The starting design is a 125-residue nanobody aimed at a nuclear transport factor 2 family protein from Rhabdothermincola. All structures here are modeled, and every statement about binding is a prediction drawn from those models, not a measurement.

Target: MSGPDALARRAAQRYVDAVNDADGERLLALFDEHATLLHPTGRYEGHASIRRFYEEIVFAGRARLRPGRLVAEDRTAMLEFFATSPLADADAAPLRTLDVFTVDGNGAITELVVYYL

Starting nanobody: QVQLQESGGGLVQAGGSLRLSCAASGRTSSIFSMGWFRQAPGKEREFVATINWFTGRTYYTDSVKGRFTISRDNAKNTVYLQMNSLKPDDTAVYYCAANGNAAFGLRGPDLYDYWGQGTQVTVSS

Predicted starting complex, target first:
């Protein structure tokens, strides 16, 4: 049985894959039904709100996430991203973010906080 | 959902400076990036500069690098374009634009979701 840091690490890794595949259903399945996403654009609570965030902001921008450093301890994972978009000029530098994942005992994401650097 | 209002345009001699402002109102929390475009008579609207709302990361078209500076004041929901060393070729209507999706560095005007009405900048020789 994996420890709690393994659950958090796995959730972060599955999150990257779901976002890069633009697979909204697989992505939402990673979140607890009552999860909270905190992003500079707002606070998104629950699956309906989180779905709108990914559809209207992330997938609409065709975001591509290149993962950087991943550190996990207990039920928390912190993962760096270098975010780009094929819609953007290739000469524009990627945006850097730090995503902080909190999971429950089943590995479901209960909170995701997105910081831009 | 987001309204943009430009100001600060006017007439200036070549070599002079102007500062444009763009105030955003409405659902401003949905802004990801803001920028400036310009359109000279008989020409297509062209990209000038953009700034990421959260990080302050900037991106400029080559012809304005070193002369123009885009900046933001999130507390006032306002973006500025400081234009120095102005040339007659900078004469245009300048438009503020914003996008709400997670793409930074967009050059195409059709990729921006919100637009202001424009402010005229005229640079005389």
């Amino acid at each position: 049985m994996s420890g709690p840091d393994a659950l958090a690490r796995r959730a972060a890794q599955r999150y990257v894959d779901a976002v890069n595949d633009a697979d909204g259903e697989r992505l939402l399945a990673l979140f607890d039904e009552h999860a909270t996403l905190l992003h500079p654009t707002g606070r998104y609570e629950g699956h309906a709100s989180i779905r709108r965030f990914y559809e209207e902001i992330v997938f609409a921008g065709r975001a591509r996430l290149r993962p950087g450093r991943l550190v996990a301890e207990d039920r928390t994972a912190m993962l760096e991203f270098f975010a780009t978009s094929p819609l953007a000029d290739a000469d524009a530098a990627p945006l850097r973010t730090l995503d902080v994942f909190t999971v429950d005992g089943n590995g479901a994401i209960t909170e995701l906080v997105v910081y831009y650097l | 959902q987001v309204q943009l209002q430009e100001s600060g345009g006017g007439l200036v001699q070549a070599g002079g400076s102007l500062r444009l402002s763009c105030a955003a109102s409405g659902r401003t929390s949905s802004i990801f990036s803001m920028g400036w475009f310009r359109q000279a008579p008989g020409k297509e609207r062209e990209f000038v500069a953009t700034i990421n709302w959260f990080t302050g990361r900037t991106y400029y078209t080559d012809s304005v690098k070193g002369r123009f500076t885009i900046s933001r004041d999130n507390a006032k929901n306002t973006v500025y374009l400081q234009m120095n060393s102005l040339k007659p070729d900078d004469t245009a209507v300048y438009y503020c634009a914003a996008n709400g999706n997670a793409a930074f560095g967009l050059r195409g005007p059709d990729l921006y979701d919100y637009w202001g009405q424009g402010t005229q900048v005229t640079v005389s020789s």

Numbering is sequential along each chain, with no antibody scheme applied. The binder's Phe32, in CDR1, rests on target strand residues Leu95 and Tyr116, while Phe54 and Thr55 of CDR2 also meet Tyr116. CDR3 stretches from a target helix carrying Ile57, Ala60 and Gly61 to a loop carrying Leu87 and Asp89. Each design adds swaps to the baseline, the best design so far.

## Design 1: Positions 57 and 104

Q: What does R57H/F104I do, with a swap each in CDR2 and CDR3?

A: It is predicted to bind much more weakly. The binder's Arg57 hydrogen-bonds to the target's Pro94 backbone and lies against Leu95, whereas the shorter histidine only grazes Leu117. Ile104 keeps the phenylalanine's contact with target Leu95 and adds Pro94, but binder Asn52 loses Leu95 and Tyr59 loses Asp89. These losses may explain the drop.

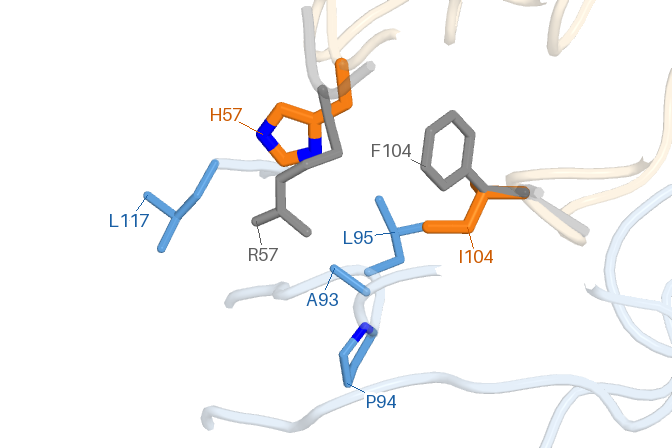
R57H/F104I near target Pro94, Leu95 and Leu117, with old side chains gray, new ones orange and target residues blue. These views use one predicted model apiece and draw its polar contacts as dashes; the description keeps to bonds found in a majority of the models.

## Design 2: Positions 101 and 106

Q: How does the CDR3 pair N101L/L106I fare?

A: Predicted binding is far weaker. In the baseline, binder Asn101 sits on the target's Ala60 and Gly61, and Leu106 on its Leu87. The variant has no reliable pose, so contacts cannot show which swap is responsible.

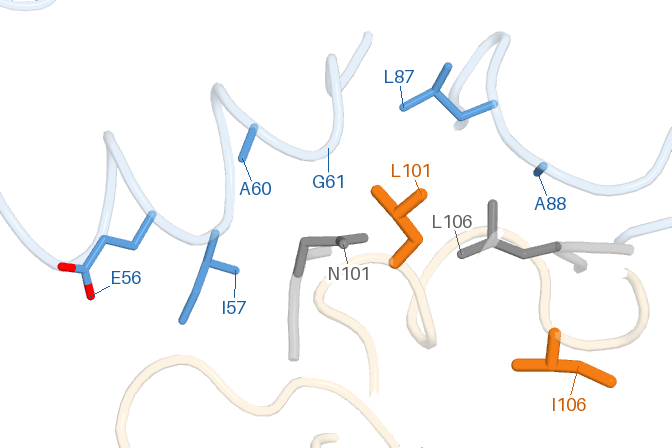
N101L/L106I with target Ala60, Gly61 and Leu87.

## Design 3: Neighbors in CDR3

Q: What happens with L106I/R107N?

A: This design is also predicted to bind much more weakly, and its placement is uncertain. Binder Arg107 forms a salt bridge with target Asp89, which neutral asparagine cannot do. That is a plausible cost, though L106I may contribute too.

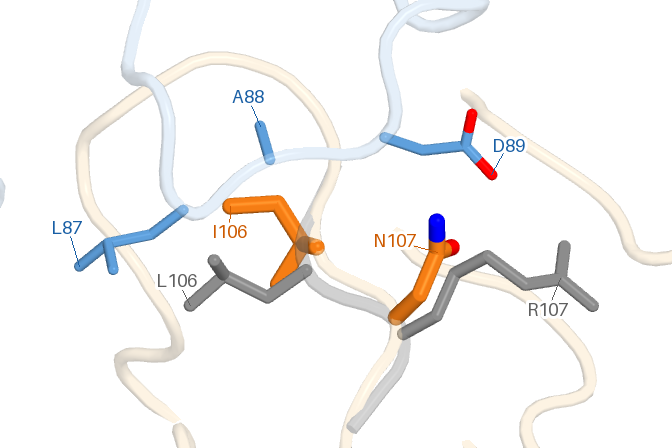
L106I/R107N overlaid on the baseline pose, beside target Leu87, Ala88 and Asp89.

## Design 4: Positions 99 to 101

Q: What about three consecutive CDR3 swaps, N99T/G100K/N101L?

A: The design is predicted to bind more tightly and becomes the baseline. Where binder Gly100 only brushes the target's Ile57, lysine reaches Glu56 on the same helix and forms a salt bridge. Leu101 covers target Ala60 and Gly61 as asparagine does, but with a nonpolar side chain. Position 99 has no steady contact either way. The new charge pair is an appealing explanation, although it is not tested alone.

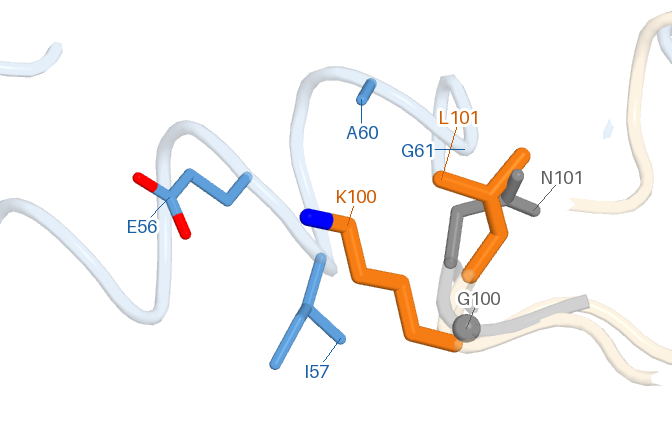
G100K and N101L along target Glu56, Ile57, Ala60 and Gly61.

## Design 5: Two isoleucines

Q: How does R57I/L101I, in CDR2 and CDR3, compare?

A: Tighter binding is predicted, and both swaps carry forward. By now the binder's Arg57 only skims target Leu117, so there is probably little to lose, and isoleucine lightly touches Ala93, Pro94 and Leu95 instead. Binder Ile101 keeps target Ala60 but gives up Gly61.

The gain may be indirect. Target Asp91 picks up a hydrogen bond from binder Tyr59 and a salt bridge from Lys65, although binder Gly105 loses its backbone bond to Asp89.

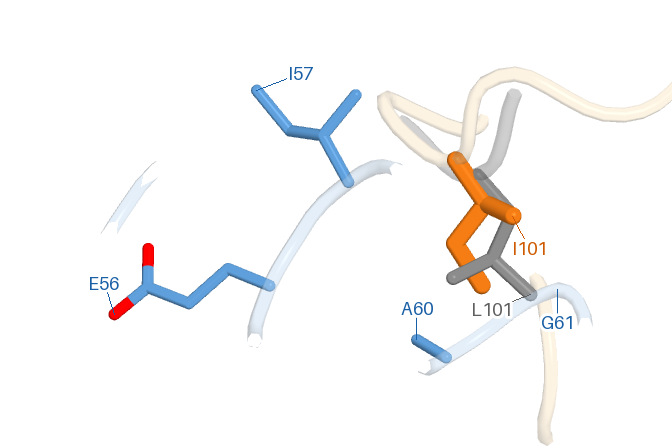
L101I beside target Ala60 and Gly61.

## Design 6: Exchanging isomers

Q: What follows from I101L/L106I in CDR3?

A: It is predicted to bind about as tightly as the baseline, which stays. Binder Leu101 regains target Gly61, while Ile106 only grazes Leu87 and Ala88. Binder Phe54 gains target His39 and Tyr116, but the new bonds to Asp91 disappear, so the changes may cancel. Leu101 and Ile106 also appear together in design 2, so their effect seems to depend on the surrounding sequence.

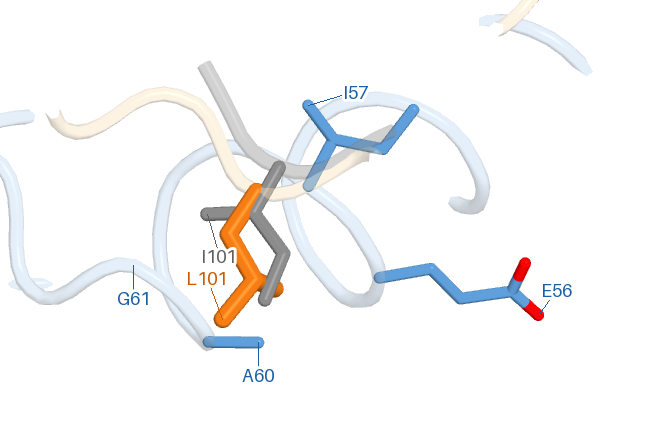
I101L next to target Ile57, Ala60 and Gly61.

## Design 7: CDR1 and CDR3

Q: Where does F32M/I101L/A103S/R107K lead?

A: This combination is predicted to bind more tightly, making it the new baseline. The binder's flexible Met32 keeps target His39 and Tyr116 and trades Leu95 for Thr41. Leu101 spreads over the target's Ile57, Ala60 and Gly61, where isoleucine meets only Ala60.

Binder Ala103 makes only glancing contact, but serine's hydroxyl hydrogen-bonds to the backbone of target Gly61. Lys107 preserves the salt bridge to target Asp89. A closer fit to the helix may be the reason, though no single swap can take the credit.

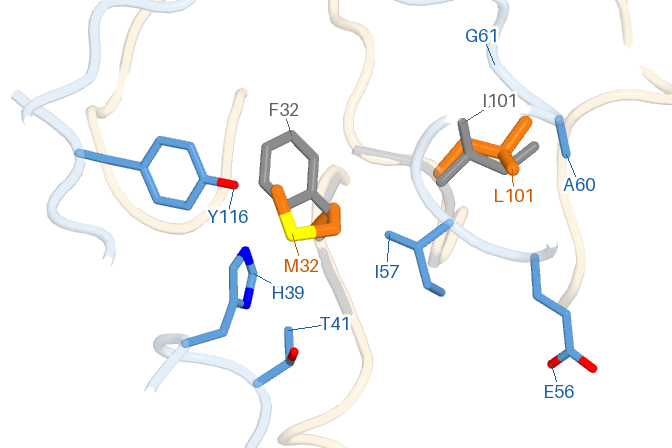
F32M and I101L with target His39, Thr41, Ile57, Ala60, Gly61 and Tyr116.

## Design 8: Two new charges

Q: What is the effect of Y59D/L106R, in CDR2 and CDR3?

A: The variant is predicted to bind far more weakly, with no dependable pose. Binder Tyr59 hydrogen-bonds to target Asp89 and Asp91, which would likely repel an aspartate. Arg106 also puts a charge where the binder's leucine makes a nonpolar contact with target Leu87.

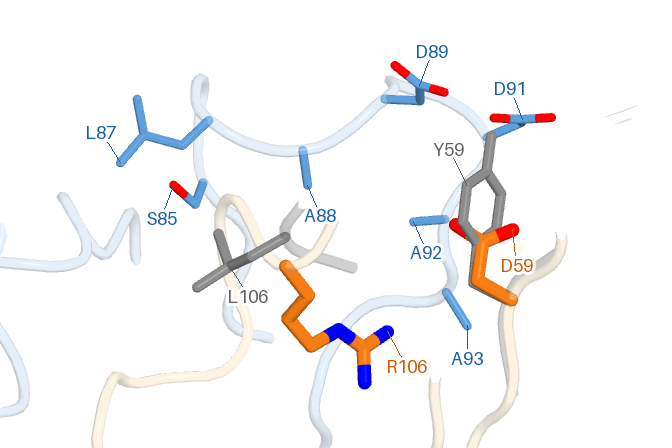
Y59D/L106R overlaid on the baseline pose, near target Leu87, Asp89 and Asp91.

## Design 9: Size and shape

Q: How does F54W/I57V/L106P turn out?

A: Much weaker binding is predicted, and the model cannot place the binder with confidence. Tryptophan may crowd the spot where binder Phe54 meets target Pro40, Thr41 and Tyr116. Valine shortens the side chain touching target Ala93, and proline restricts the CDR3 backbone beside target Leu87. Any of these could matter.

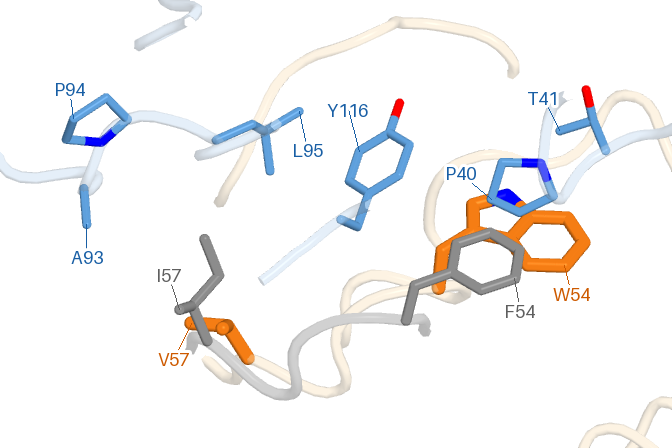
F54W and I57V with target Pro40, Thr41, Ala93 and Tyr116.

## Design 10: All three CDRs

Q: What comes of R27L/F54T/Y59V/S103D?

A: It is predicted to bind much more weakly, and in a different pose. Binder position 54 leaves the target's Pro40 patch and barely reaches Asp89, while position 59 moves from the acidic loop to Ala60. Asp103 hydrogen-bonds to target Tyr116 instead of Gly61, and position 27 has no steady contact before or after. Removing both CDR2 rings may cost the binder its original orientation.

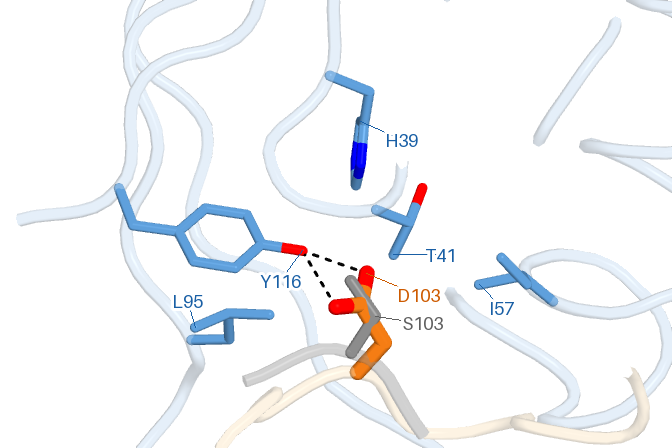
S103D near target Ile57 and Tyr116, with the baseline binder overlaid on the variant's pose.

## Design 11: Four swaps in CDR2 and CDR3

Q: What does T55I/T99L/S103G/K107R bring?

A: Predicted binding weakens sharply, and no trustworthy pose emerges. Glycine lacks the hydroxyl that links binder Ser103 to target Gly61, and isoleucine adds bulk where Thr55 meets target Tyr116 and Leu117. Binder Thr99 has no steady contact to lose. Arg107 is a less likely cause, since it pairs with target Asp89 in earlier baselines.

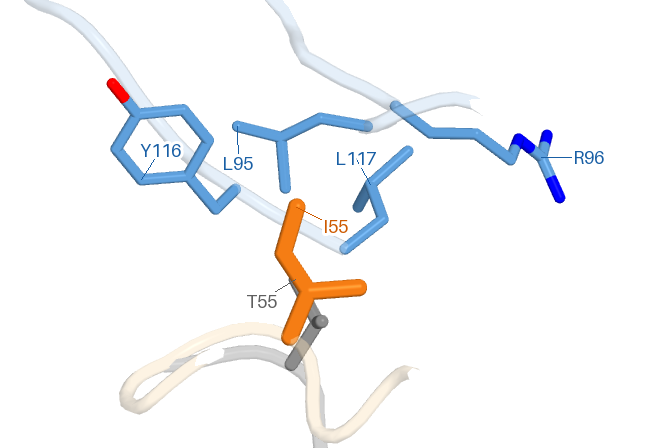
T55I overlaid on the baseline pose, by target Tyr116 and Leu117.

## Design 12: A ring and two glycines

Q: How does A102F/S103G/L106G in CDR3 perform?

A: This one is predicted to bind far more weakly, and its position is unresolved. Binder Ala102 sits close enough to target Ile57 for a backbone-to-backbone hydrogen bond, which a large ring could disturb. The glycines remove the side chains facing target Gly61 and Leu87 and may loosen the loop.

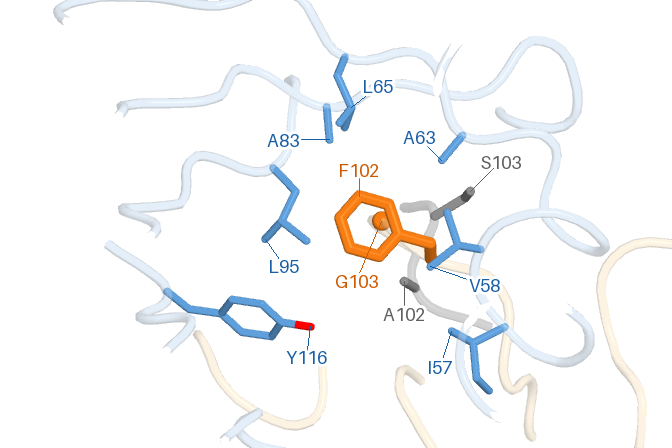
A102F and S103G among target Ile57, Val58, Ala63 and Leu95.

## Design 13: Positions 59 and 106

Q: What is the result of Y59R/L106F?

A: The pair is predicted to bind much more weakly. Locally it looks attractive: binder Arg59 replaces tyrosine's hydrogen bonds with salt bridges to target Asp89 and Asp91, and Phe106 adds Ser85 and Ala88 to its Leu87 contact. However, binder Ser103 loses target Gly61 and Thr55 loses Leu117. Gains on one loop may come at the expense of fit elsewhere, though the contacts do not fully explain so large a drop.

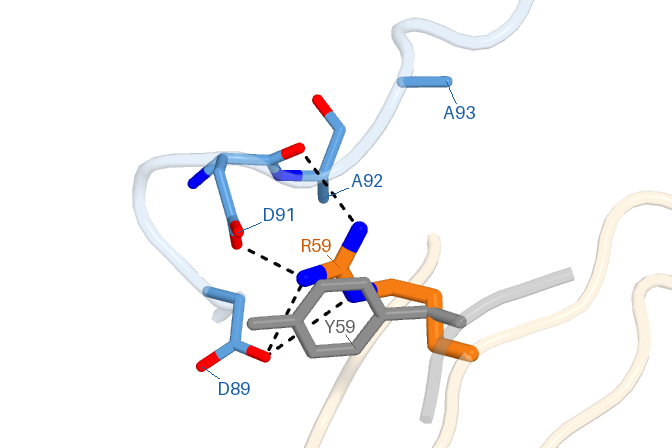
Y59R with target Asp89, Asp91 and Ala92.

## Design 14: Less polar side chains

Q: What happens with N52V/T55I/K100I/K107Y, across CDR2 and CDR3?

A: Binding is predicted to be much weaker, without a convincing pose. Neither isoleucine nor tyrosine can keep the salt bridges from binder Lys100 to target Glu56 and Lys107 to Asp89, which is a likely cost. The CDR2 swaps also alter side chains resting on target Leu95, Tyr116 and Leu117.

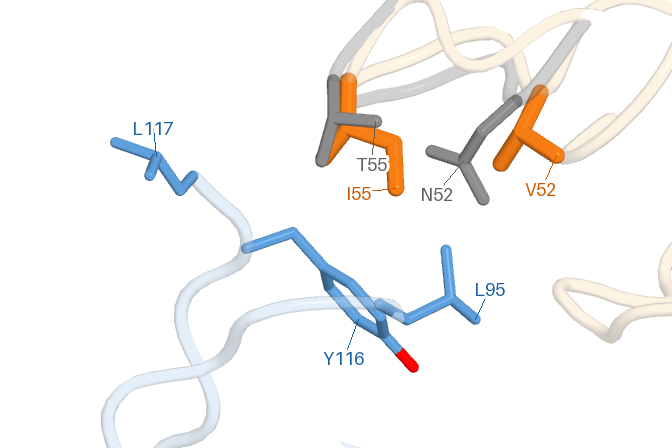
N52V and T55I beside target Leu95, Tyr116 and Leu117.

## Design 15: Positions 54 and 101

Q: What does F54G/L101F do, removing a ring from CDR2 and adding one to CDR3?

A: It is predicted to bind far more weakly, and no pose is well supported. Glycine leaves no side chain to cover target Pro40, Thr41 and Tyr116, and phenylalanine may fit the target helix less well than leucine. The two effects cannot be separated.

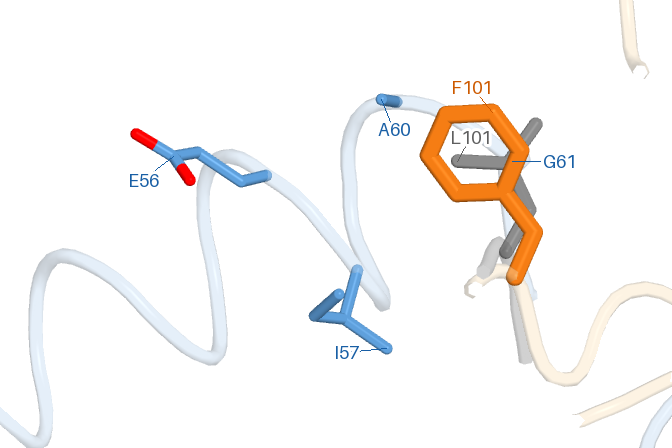
L101F overlaid on the baseline pose, along target Ile57, Ala60 and Gly61.

## What this target wants

Design 7 is the best overall. It carries F32M/R57I/N99T/G100K/N101L/A103S/R107K, has a confidently modeled interface and is predicted to bind much more tightly than the start.

Final nanobody: QVQLQESGGGLVQAGGSLRLSCAASGRTSSIMSMGWFRQAPGKEREFVATINWFTGITYYTDSVKGRFTISRDNAKNTVYLQMNSLKPDDTAVYYCAATKLASFGLKGPDLYDYWGQGTQVTVSS

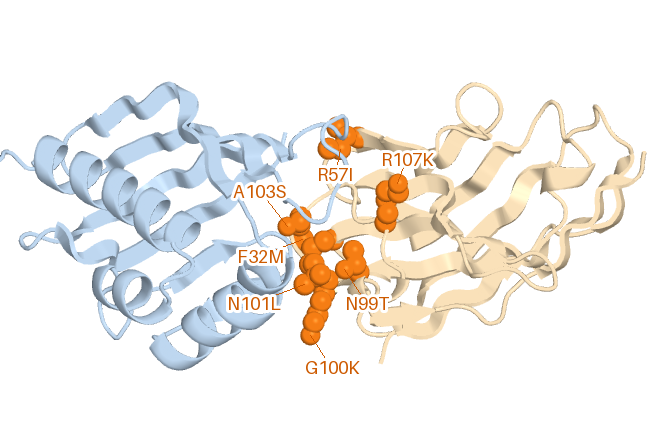
The final complex, with the target pale blue, the binder pale orange and side chains that differ from the start as orange spheres.

Every design combines swaps, so preferences at single positions are inferences. Along the target helix, the predictions favor binder Lys100 opposite Glu56, a medium-sized aliphatic residue at 101, a small Ala102 against Ile57, and Ser103 bonding to Gly61.

At the target's acidic loop, they favor binder Tyr59 for Asp89 and Asp91, and lysine or arginine at 107 for Asp89. Nearby, binder Leu106 and Leu111 cover target Leu87, and binder Ile57 touches Ala93. Around target Tyr116, the favored binder residues are Met32, Phe54 and Thr55, with Asn52 on target Leu95.

The predictions argue against removing the positive charges at binder positions 100 and 107, replacing the rings at 54 and 59, or putting glycine at 103 or bulky aromatics at 101 and 102. At 106, only isoleucine is ever tolerated in place of leucine, and only in one setting.